Q: The target is a DUF2750 domain-containing protein from unclassified Nocardioides.

Target sequence: MDSVEREDFISEMYALVREEGFLYEAPLGATDRLPSGDVVHGPWDPNDCAKVLARWHVEGLIGLWVLRPAETDYEISAADASQLLDAPARWQPGTDDGLVSVVLTDPGAEVPYERWRQLALSSLAES

Starting minibinder: LEALAGFSPRRVFREEEENGGKVISEHLIKVLEELAEAGDEKGIAFVLWIYRKKKAKREAKRR

Structure prediction before any mutation:
Amino acid sequence: MDSVEREDFISEMYALVREEGFLYEAPLGATDRLPSGDVVHGPWDPNDCAKVLARWHVEGLIGLWVLRPAETDYEISAADASQLLDAPARWQPGTDDGLVSVVLTDPGAEVPYERWRQLALSSLAES
Amino acid sequence: LEALAGFSPRRVFREEEENGGKVISEHLIKVLEELAEAGDEKGIAFVLWIYRKKKAKREAKRR
């Protein structure tokens, strides 16, 4: 991933958080339909998505919530987040385990994008 | 199913915001039409549950 593509990826991961998207949506990317034409972002590597989300979660910027039709929503603990993000089934829609939603925290809402970006860059550098 | 795998609530709400909330997302309609053509009643129910869940949350945040 070159530097231009990396900046686009981080920006779109931030958009996922602001839109409170599902975990499975992150690798799909997005298409913005503008009057000037469509702008396509991604698709993205699920492993890169997981690194960024894990780092933002550890820093308290996001929460991970499990949504199921017949059950009360519940938040994943800090201790369980890494295992959840490493589970392939969590990156697919329609899993029996429920869908994971990425939720902006109150502290995260006060943090400027540059901090989110620096944390994301740091997480991607750790192979 | 494959139509469900491509469903994106983010795309649905970006399309609705682009149109000021005045029209139903083309993406949502197409996903539902594909599921209906395949006879996938569970898929339809699941998509509608997701859509309603996320729409309700977004409306609650706007208050």
């Amino acid at each position: 991933m070159d530097s231009v593509e990396r900046e686009d990826f981080i920006s779109e991961m931030y958009a996922l958080v602001r839109e409170e998207g599902f975990l499975y949506e992150a690798p799909l990317g997005a298409t913005d339909r503008l009057p000037s034409g469509d702008v396509v972002h991604g698709p993205w590597d699920p492993n890169d998505c997981a690194k960024v989300l894990a780092r933002w979660h550890v820093e308290g910027l996001i929460g991970l919530w499990v949504l199921r039709p017949a059950e009360t929503d519940y938040e994943i603990s800090a201790a369980d987040a890494s295992q959840l993000l490493d589970a392939p089934a969590r990156w697919q829609p329609g899993t029996d385990d429920g869908l994971v939603s990425v939720v902006l925290t109150d502290p995260g809402a006060e943090v400027p994008y540059e901090r989110w970006r620096q944390l994301a860059l740091s997480s991607l550098a750790e192979s | 199913l494959e139509a469900l795998a491509g469903f994106s609530p983010r795309r649905v709400f970006r399309e609705e915001e682009e149109n000021g909330g005045k029209v139903i997302s083309e993406h949502l309609i197409k996903v539902l039409e594909e599921l209906a053509e395949a006879g996938d009643e569970k898929g339809i129910a699941f998509v509608l549950w997701i859509y309603r869940k996320k729409k309700a949350k977004r409306e609650a945040k706007r208050r």

A: The structures and binding effects described here, however plausible, are only predictions, not measurements.

Q: The first candidate makes R10Y, E15Q and K54T in the binder. R10 forms salt bridges with target E12 and E19, E15 grazes target R33, and K54 packs on target F22 while hydrogen-bonding to S101 and the E20 backbone. Is this a predicted gain of affinity?

A: No, predicted affinity falls. Y10 packs on target A15, L16 and E19 without the salt bridges, Q15 has no steady contact, and T54 only brushes F22. Removing positive charge beside acidic residues may be the cost.

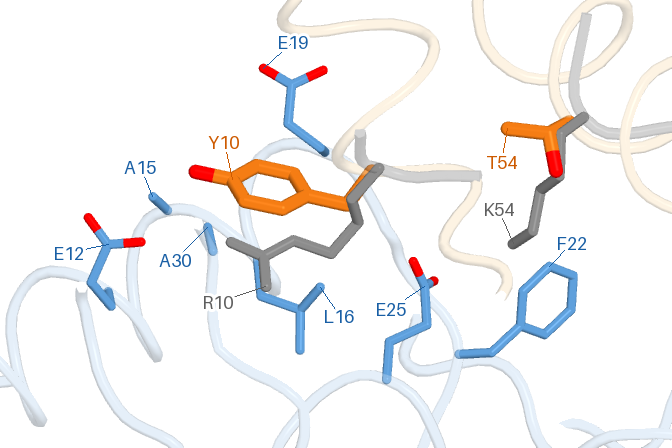
R10Y and K54T near target E12, E19 and F22, with old side chains gray, new ones orange and target residues blue. Each close-up shows one of several predicted models, with close polar atoms joined by dashes; some don't hold up in repeat predictions, and the text doesn't count them.

Q: Next come E18R, K54E and K61L. Binder E18 grazes target R33, while K54 and K61 both engage target E20, the latter by a salt bridge. Stronger or weaker in the model?

A: Weaker. R18 packs on R33, but E54 keeps only its packing on target F22, and L61 meets E20 without a charge. The lost polar contacts probably matter.

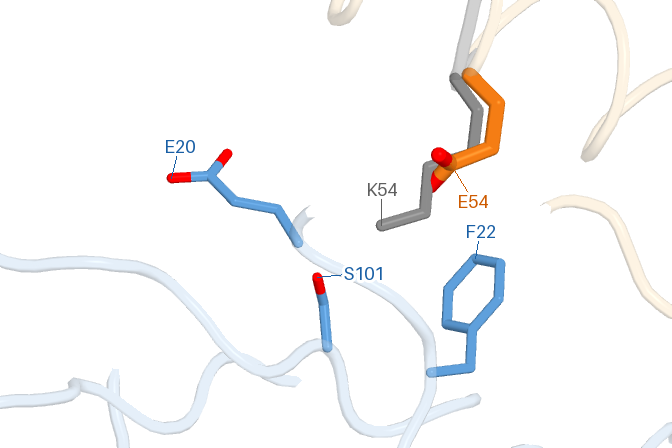
K54E with target E20, F22 and S101.

Q: Consider F7L, I50S and R58K. The F7 backbone hydrogen-bonds to target Y24, I50 packs on target F22 and L99, and R58 skims target E19. Is tighter binding predicted?

A: No, far weaker, with no reliable placement of the binder. Serine seems poorly suited to that hydrophobic patch, but the other substitutions could also be responsible.

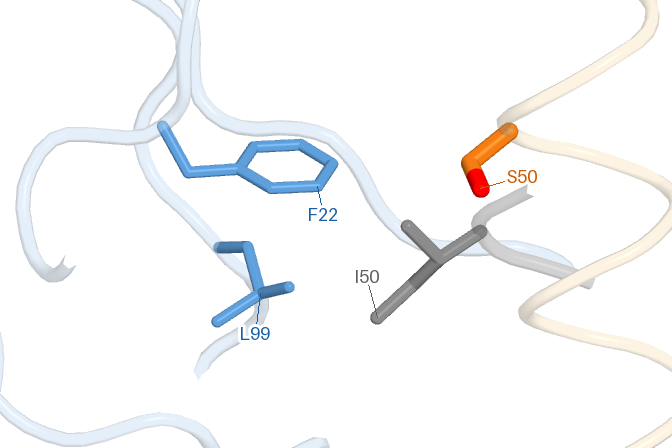
I50S with target F22 and L99.

Q: Would G6Q, F46E and K53R improve the binder? G6 has no steady contact, F46 rests on target G94 and L99, and K53 packs on target L67 and pairs with D73.

A: Probably, yes: predicted binding improves, and this becomes the incumbent. Q6 brushes target L28, E46 hydrogen-bonds to the G94 backbone, and R53 keeps lysine's contacts while reaching the target R68 backbone. Binder W49 also gains packing on L99. The added hydrogen bonds may help, though no substitution can be credited alone.

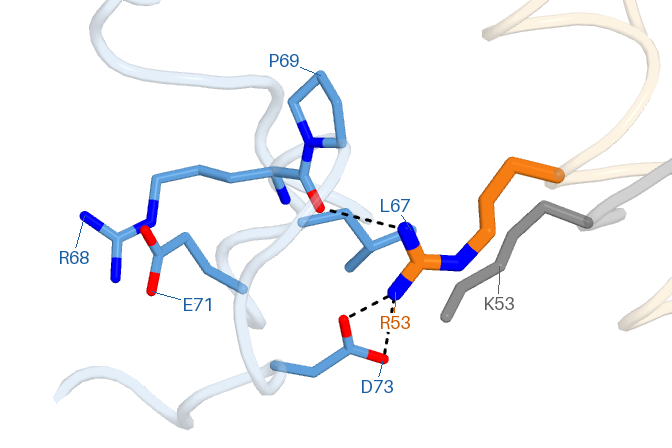
K53R with target L67, R68 and D73.

Q: A5 lightly touches target Y24, L28 and P93. Is modelled binding worse or better with A5G?

A: Worse. G5 makes the same faint contacts, so they offer no explanation. Glycine may leave this binder loop too flexible.

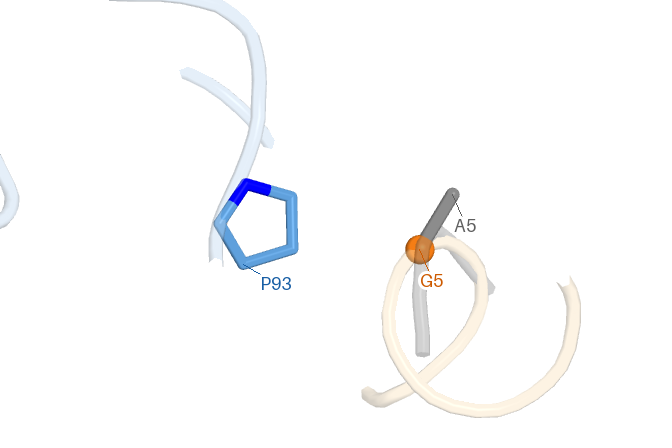
A5G with target P93.

Q: Take F7M, R14E and K54I. F7 bonds to target Y24, R14 pairs with target E19 and D32, and K54 contacts target E20, F22 and S101. Would the predicted grip loosen?

A: Yes, greatly, and no dependable pose emerges. Putting glutamate between acidic target residues is a plausible cause, though it is not isolated.

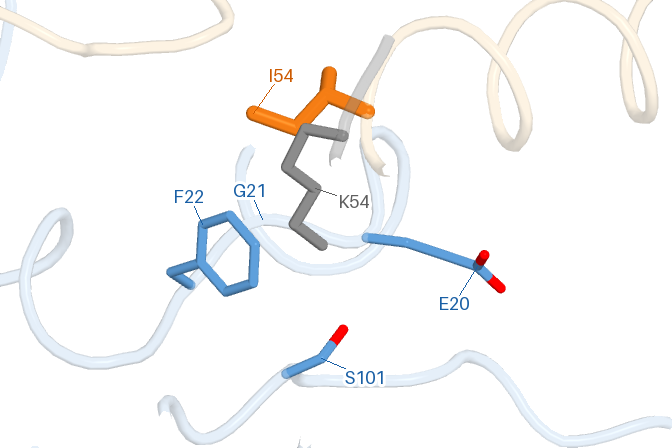
K54I with target E20, F22 and S101.

Q: P9, in the binder's first helix, packs on target F22 and E25. Is P9R predicted to raise affinity?

A: No, predicted affinity drops sharply. R9 still packs on F22 and its backbone bonds to E25, while binder R53 loses its bond to target R68. These shifts hardly explain so large a drop.

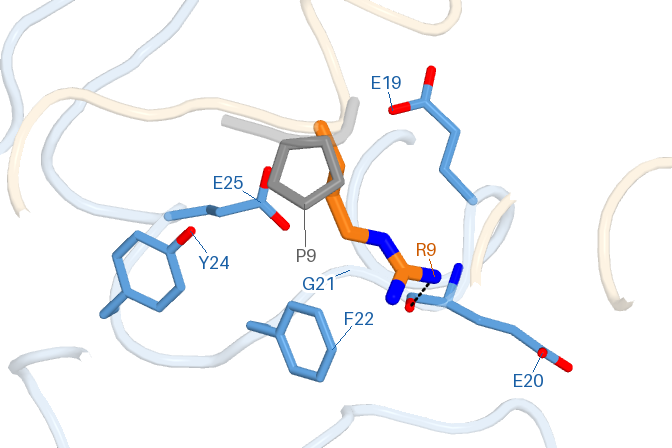
P9R with target F22 and E25.

Q: With F7I, at the loop residue whose backbone bonds to target Y24, is the predicted binder stronger or weaker?

A: Much weaker. I7 scarcely reaches Y24, and binder E46, W49 and R53 lose contacts too. Isoleucine may reshape the loop and shift the whole binder.

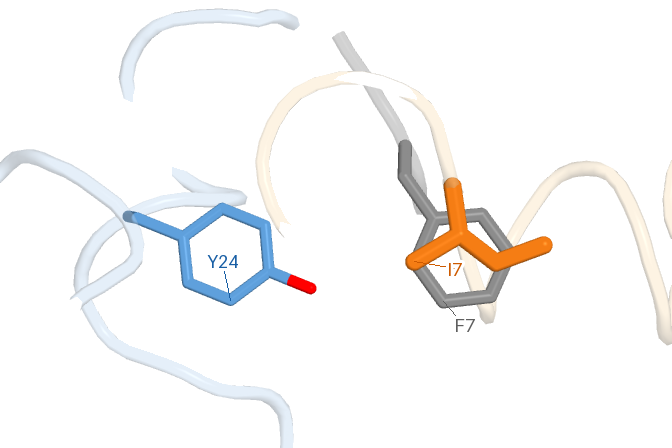
F7I with target Y24.

Q: Now L4Y, S8D and R53P. L4 packs on target P93, S8 hydrogen-bonds to target E25, and R53 contacts target L67, R68 and D73. Is this modelled to bind more tightly than the incumbent?

A: No, far more weakly, without a trustworthy pose. Aspartate could repel E25, and proline could both remove the D73 salt bridge and disrupt the binder's third helix.

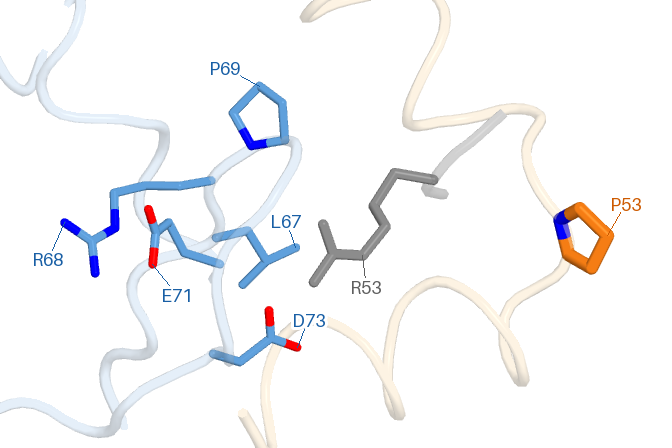
R53P, laid onto the earlier design's pose, with target L67, R68 and D73.

Q: Would R14H, E15K and E26R make a better binder? R14 pairs with target E19 and D32. In the incumbent, E15 pairs with target R33, which E26 just grazes.

A: Probably not; the prediction is much worse. H14 only skims E19, and K15 and R26 have no steady contacts. Losing these complementary charges is the likely reason.

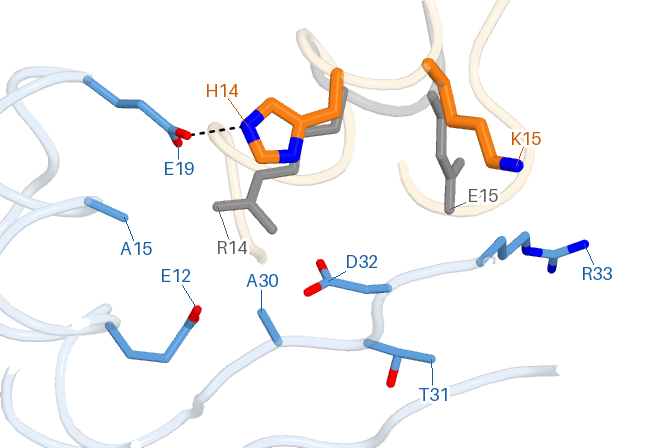
R14H and E15K with target E19, D32 and R33.

Q: Is predicted binding worse or better with L4Y, R14Y and E26A? L4 rests on target P93, R14 bridges target E19 and D32, and E26 grazes target R33.

A: Far worse. Y4 bonds to the target G94 backbone, Y14 packs on D32 and R33 and bonds to the R33 backbone, and A26 has no steady contact. However, the R14 salt bridges vanish, and binder F7, S8 and P9 lose contacts with target Y24, E25 and F22. The new contacts apparently cannot compensate.

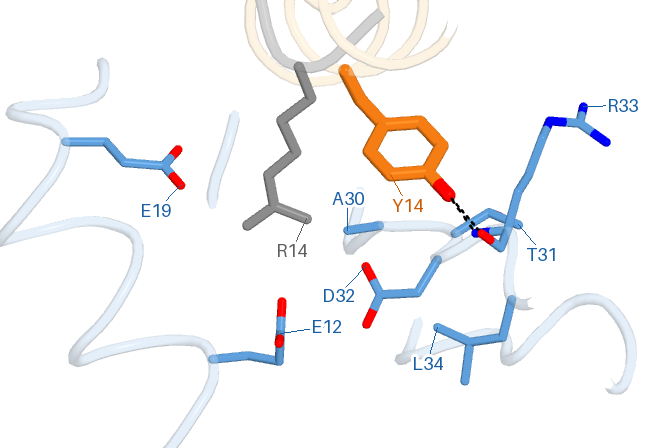
R14Y with target E19, D32 and R33.

Q: Would F7M, R53K and K54A loosen the modelled grip? F7 bonds to target Y24, R53 contacts target L67, R68 and D73, and K54 contacts target E20, F22 and S101.

A: No, it stays about the same, and the incumbent remains. M7 preserves the Y24 bond, K53 keeps L67 and D73, and A54 packs on F22. Binder K42 gains a salt bridge to target D96, and E46 switches its hydrogen bonding to target T95, perhaps offsetting losses. K54's hydrogen bonds seem dispensable here, and methionine's tolerance casts more suspicion on the earlier R14E.

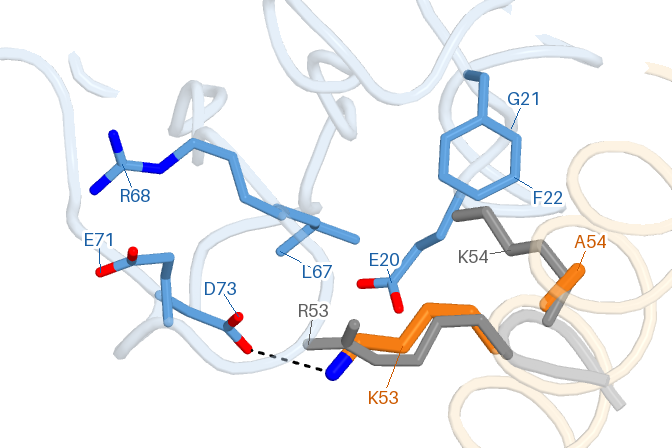
R53K and K54A with target F22, L67 and D73.

Q: Is F7L alone, at the backbone contact with target Y24, a predicted gain of affinity?

A: No, a large predicted loss, with no reliable pose. It could account for the earlier F7L combination without implicating I50S. Since phenylalanine and methionine support the bond, side-chain shape may matter more than hydrophobicity alone.

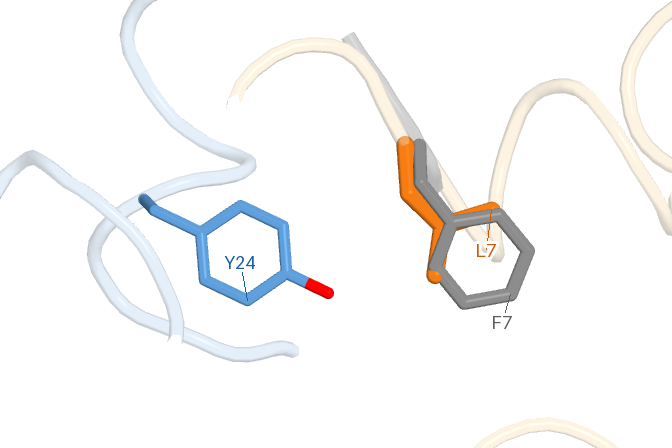
F7L with target Y24.

Q: P9K replaces the proline resting on target F22 and E25. Stronger or weaker by prediction?

A: Neither; it is comparable, so the incumbent stays. K9 retains that packing and adds hydrogen bonds to the target E19 and E20 backbones, and from its own backbone to E25. Lysine may fit where arginine's bulkier tip does not.

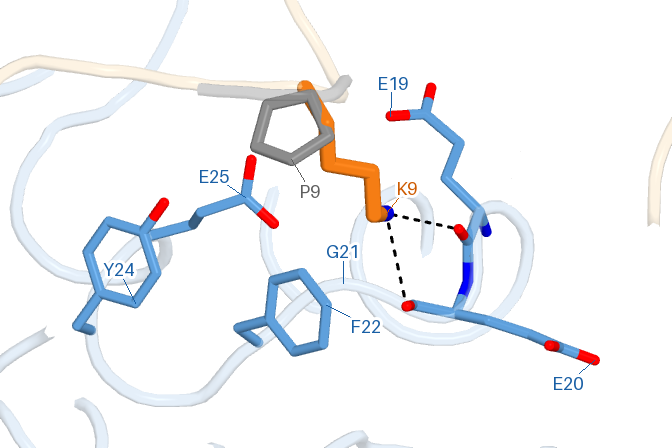
P9K with target E19, E20, F22 and E25.

Q: K57 forms a salt bridge with target E20. Is the K57E variant expected to bind more tightly than the incumbent?

A: Yes, predicted binding tightens, and K57E is carried forward. The contacts do not explain it: E57 sits near the like-charged E20, and binder R53 loses its bond to target R68. Glutamate might stabilize the binder's own lysine- and arginine-rich helix.

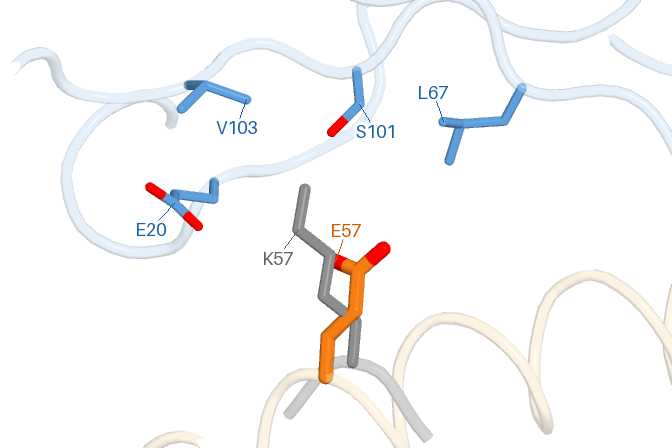
K57E with target E20, L67 and S101.

Q: Would K30E, E46R and R52N improve the binder? E46 packs on target G94 and bonds to its backbone, while K30 and R52 have no steady target contact.

A: Probably, yes: the prediction improves, giving a new incumbent. R46 still packs on G94 and bonds to the target P93 and T95 backbones. Arginine suits exposed carbonyls, but E30 and N52, still without steady contacts, could contribute indirectly.

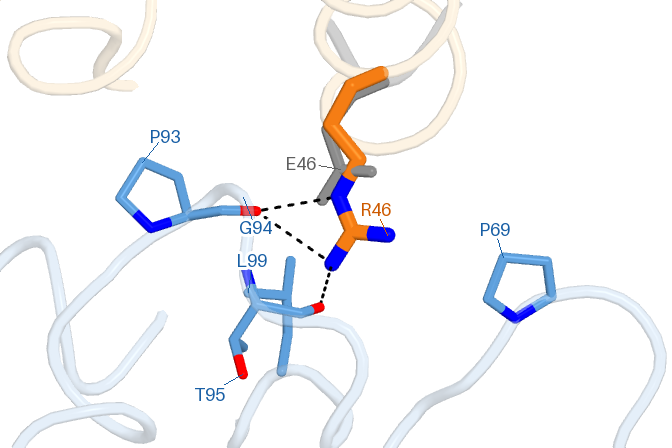
E46R with target P93, G94 and T95.

Q: Is modelled binding worse or better with R46F, W49S and K61R? R46 holds the target's P93–T95 loop, W49 packs on target L67, R68, P69 and L99, and K61 pairs with target E20.

A: Far worse. F46 packs on L67, P69 and L99 instead, S49 has no steady contact, and R61 lacks the salt bridge. Losing tryptophan's broad packing is a likely contributor, although it is not isolated.

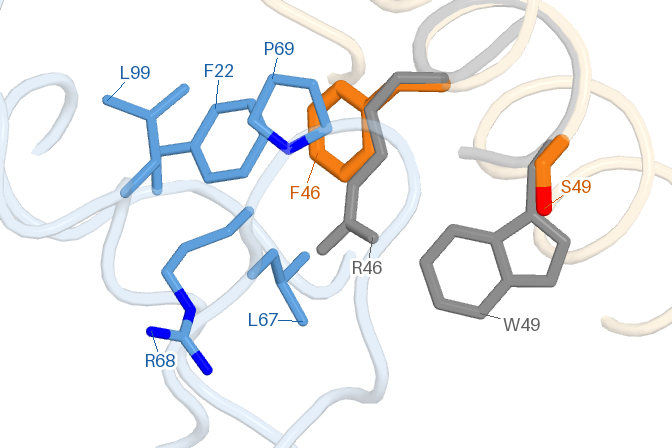
R46F and W49S, with the old binder laid onto the new pose, near target L67, P69 and L99.

Q: Which design comes out best overall?

A: The one carrying G6Q, K30E, F46R, R52N, K53R and K57E relative to the start. Its predicted binding is far better, with a confidently modelled interface.

Final sequence: LEALAQFSPRRVFREEEENGGKVISEHLIEVLEELAEAGDEKGIARVLWIYNRKKAEREAKRR

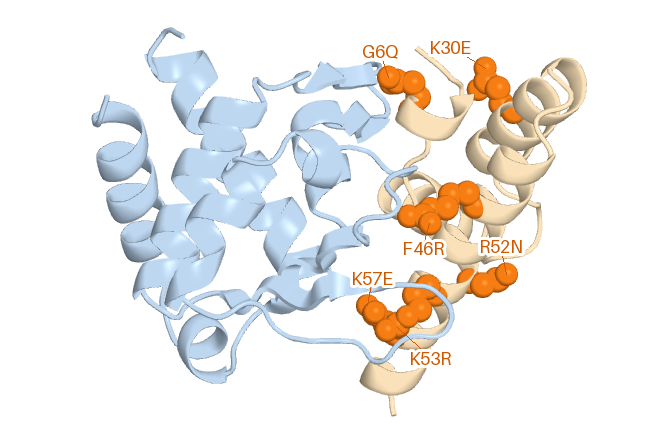
The final complex, with the target pale blue, the binder pale orange and side chains that differ from the start as orange spheres.

Q: What does this target want from a binder?

A: The predictions favor a binder loop that stays against target Y24 and E25, with alanine over glycine at 5, phenylalanine or possibly methionine at 7, serine at 8, and proline or lysine at 9. They favor arginines at 10 and 14 facing target E19 and D32, though the evidence comes from combined substitutions.

On the third helix, they favor a hydrogen-bonding residue at 46 for the target's P93–T95 loop, and large hydrophobic residues at 49 and 50 covering target F22, L67, P69 and L99. Positive charges at 53 and 61 meet target D73 and E20, yet 57 does better as glutamate than lysine, so not every salt bridge is worth keeping.

The clearest things to avoid are leucine or isoleucine at 7 and arginine at 9. Removing the positive charge at 14, shrinking W49 and putting proline in the third helix also accompany large predicted losses.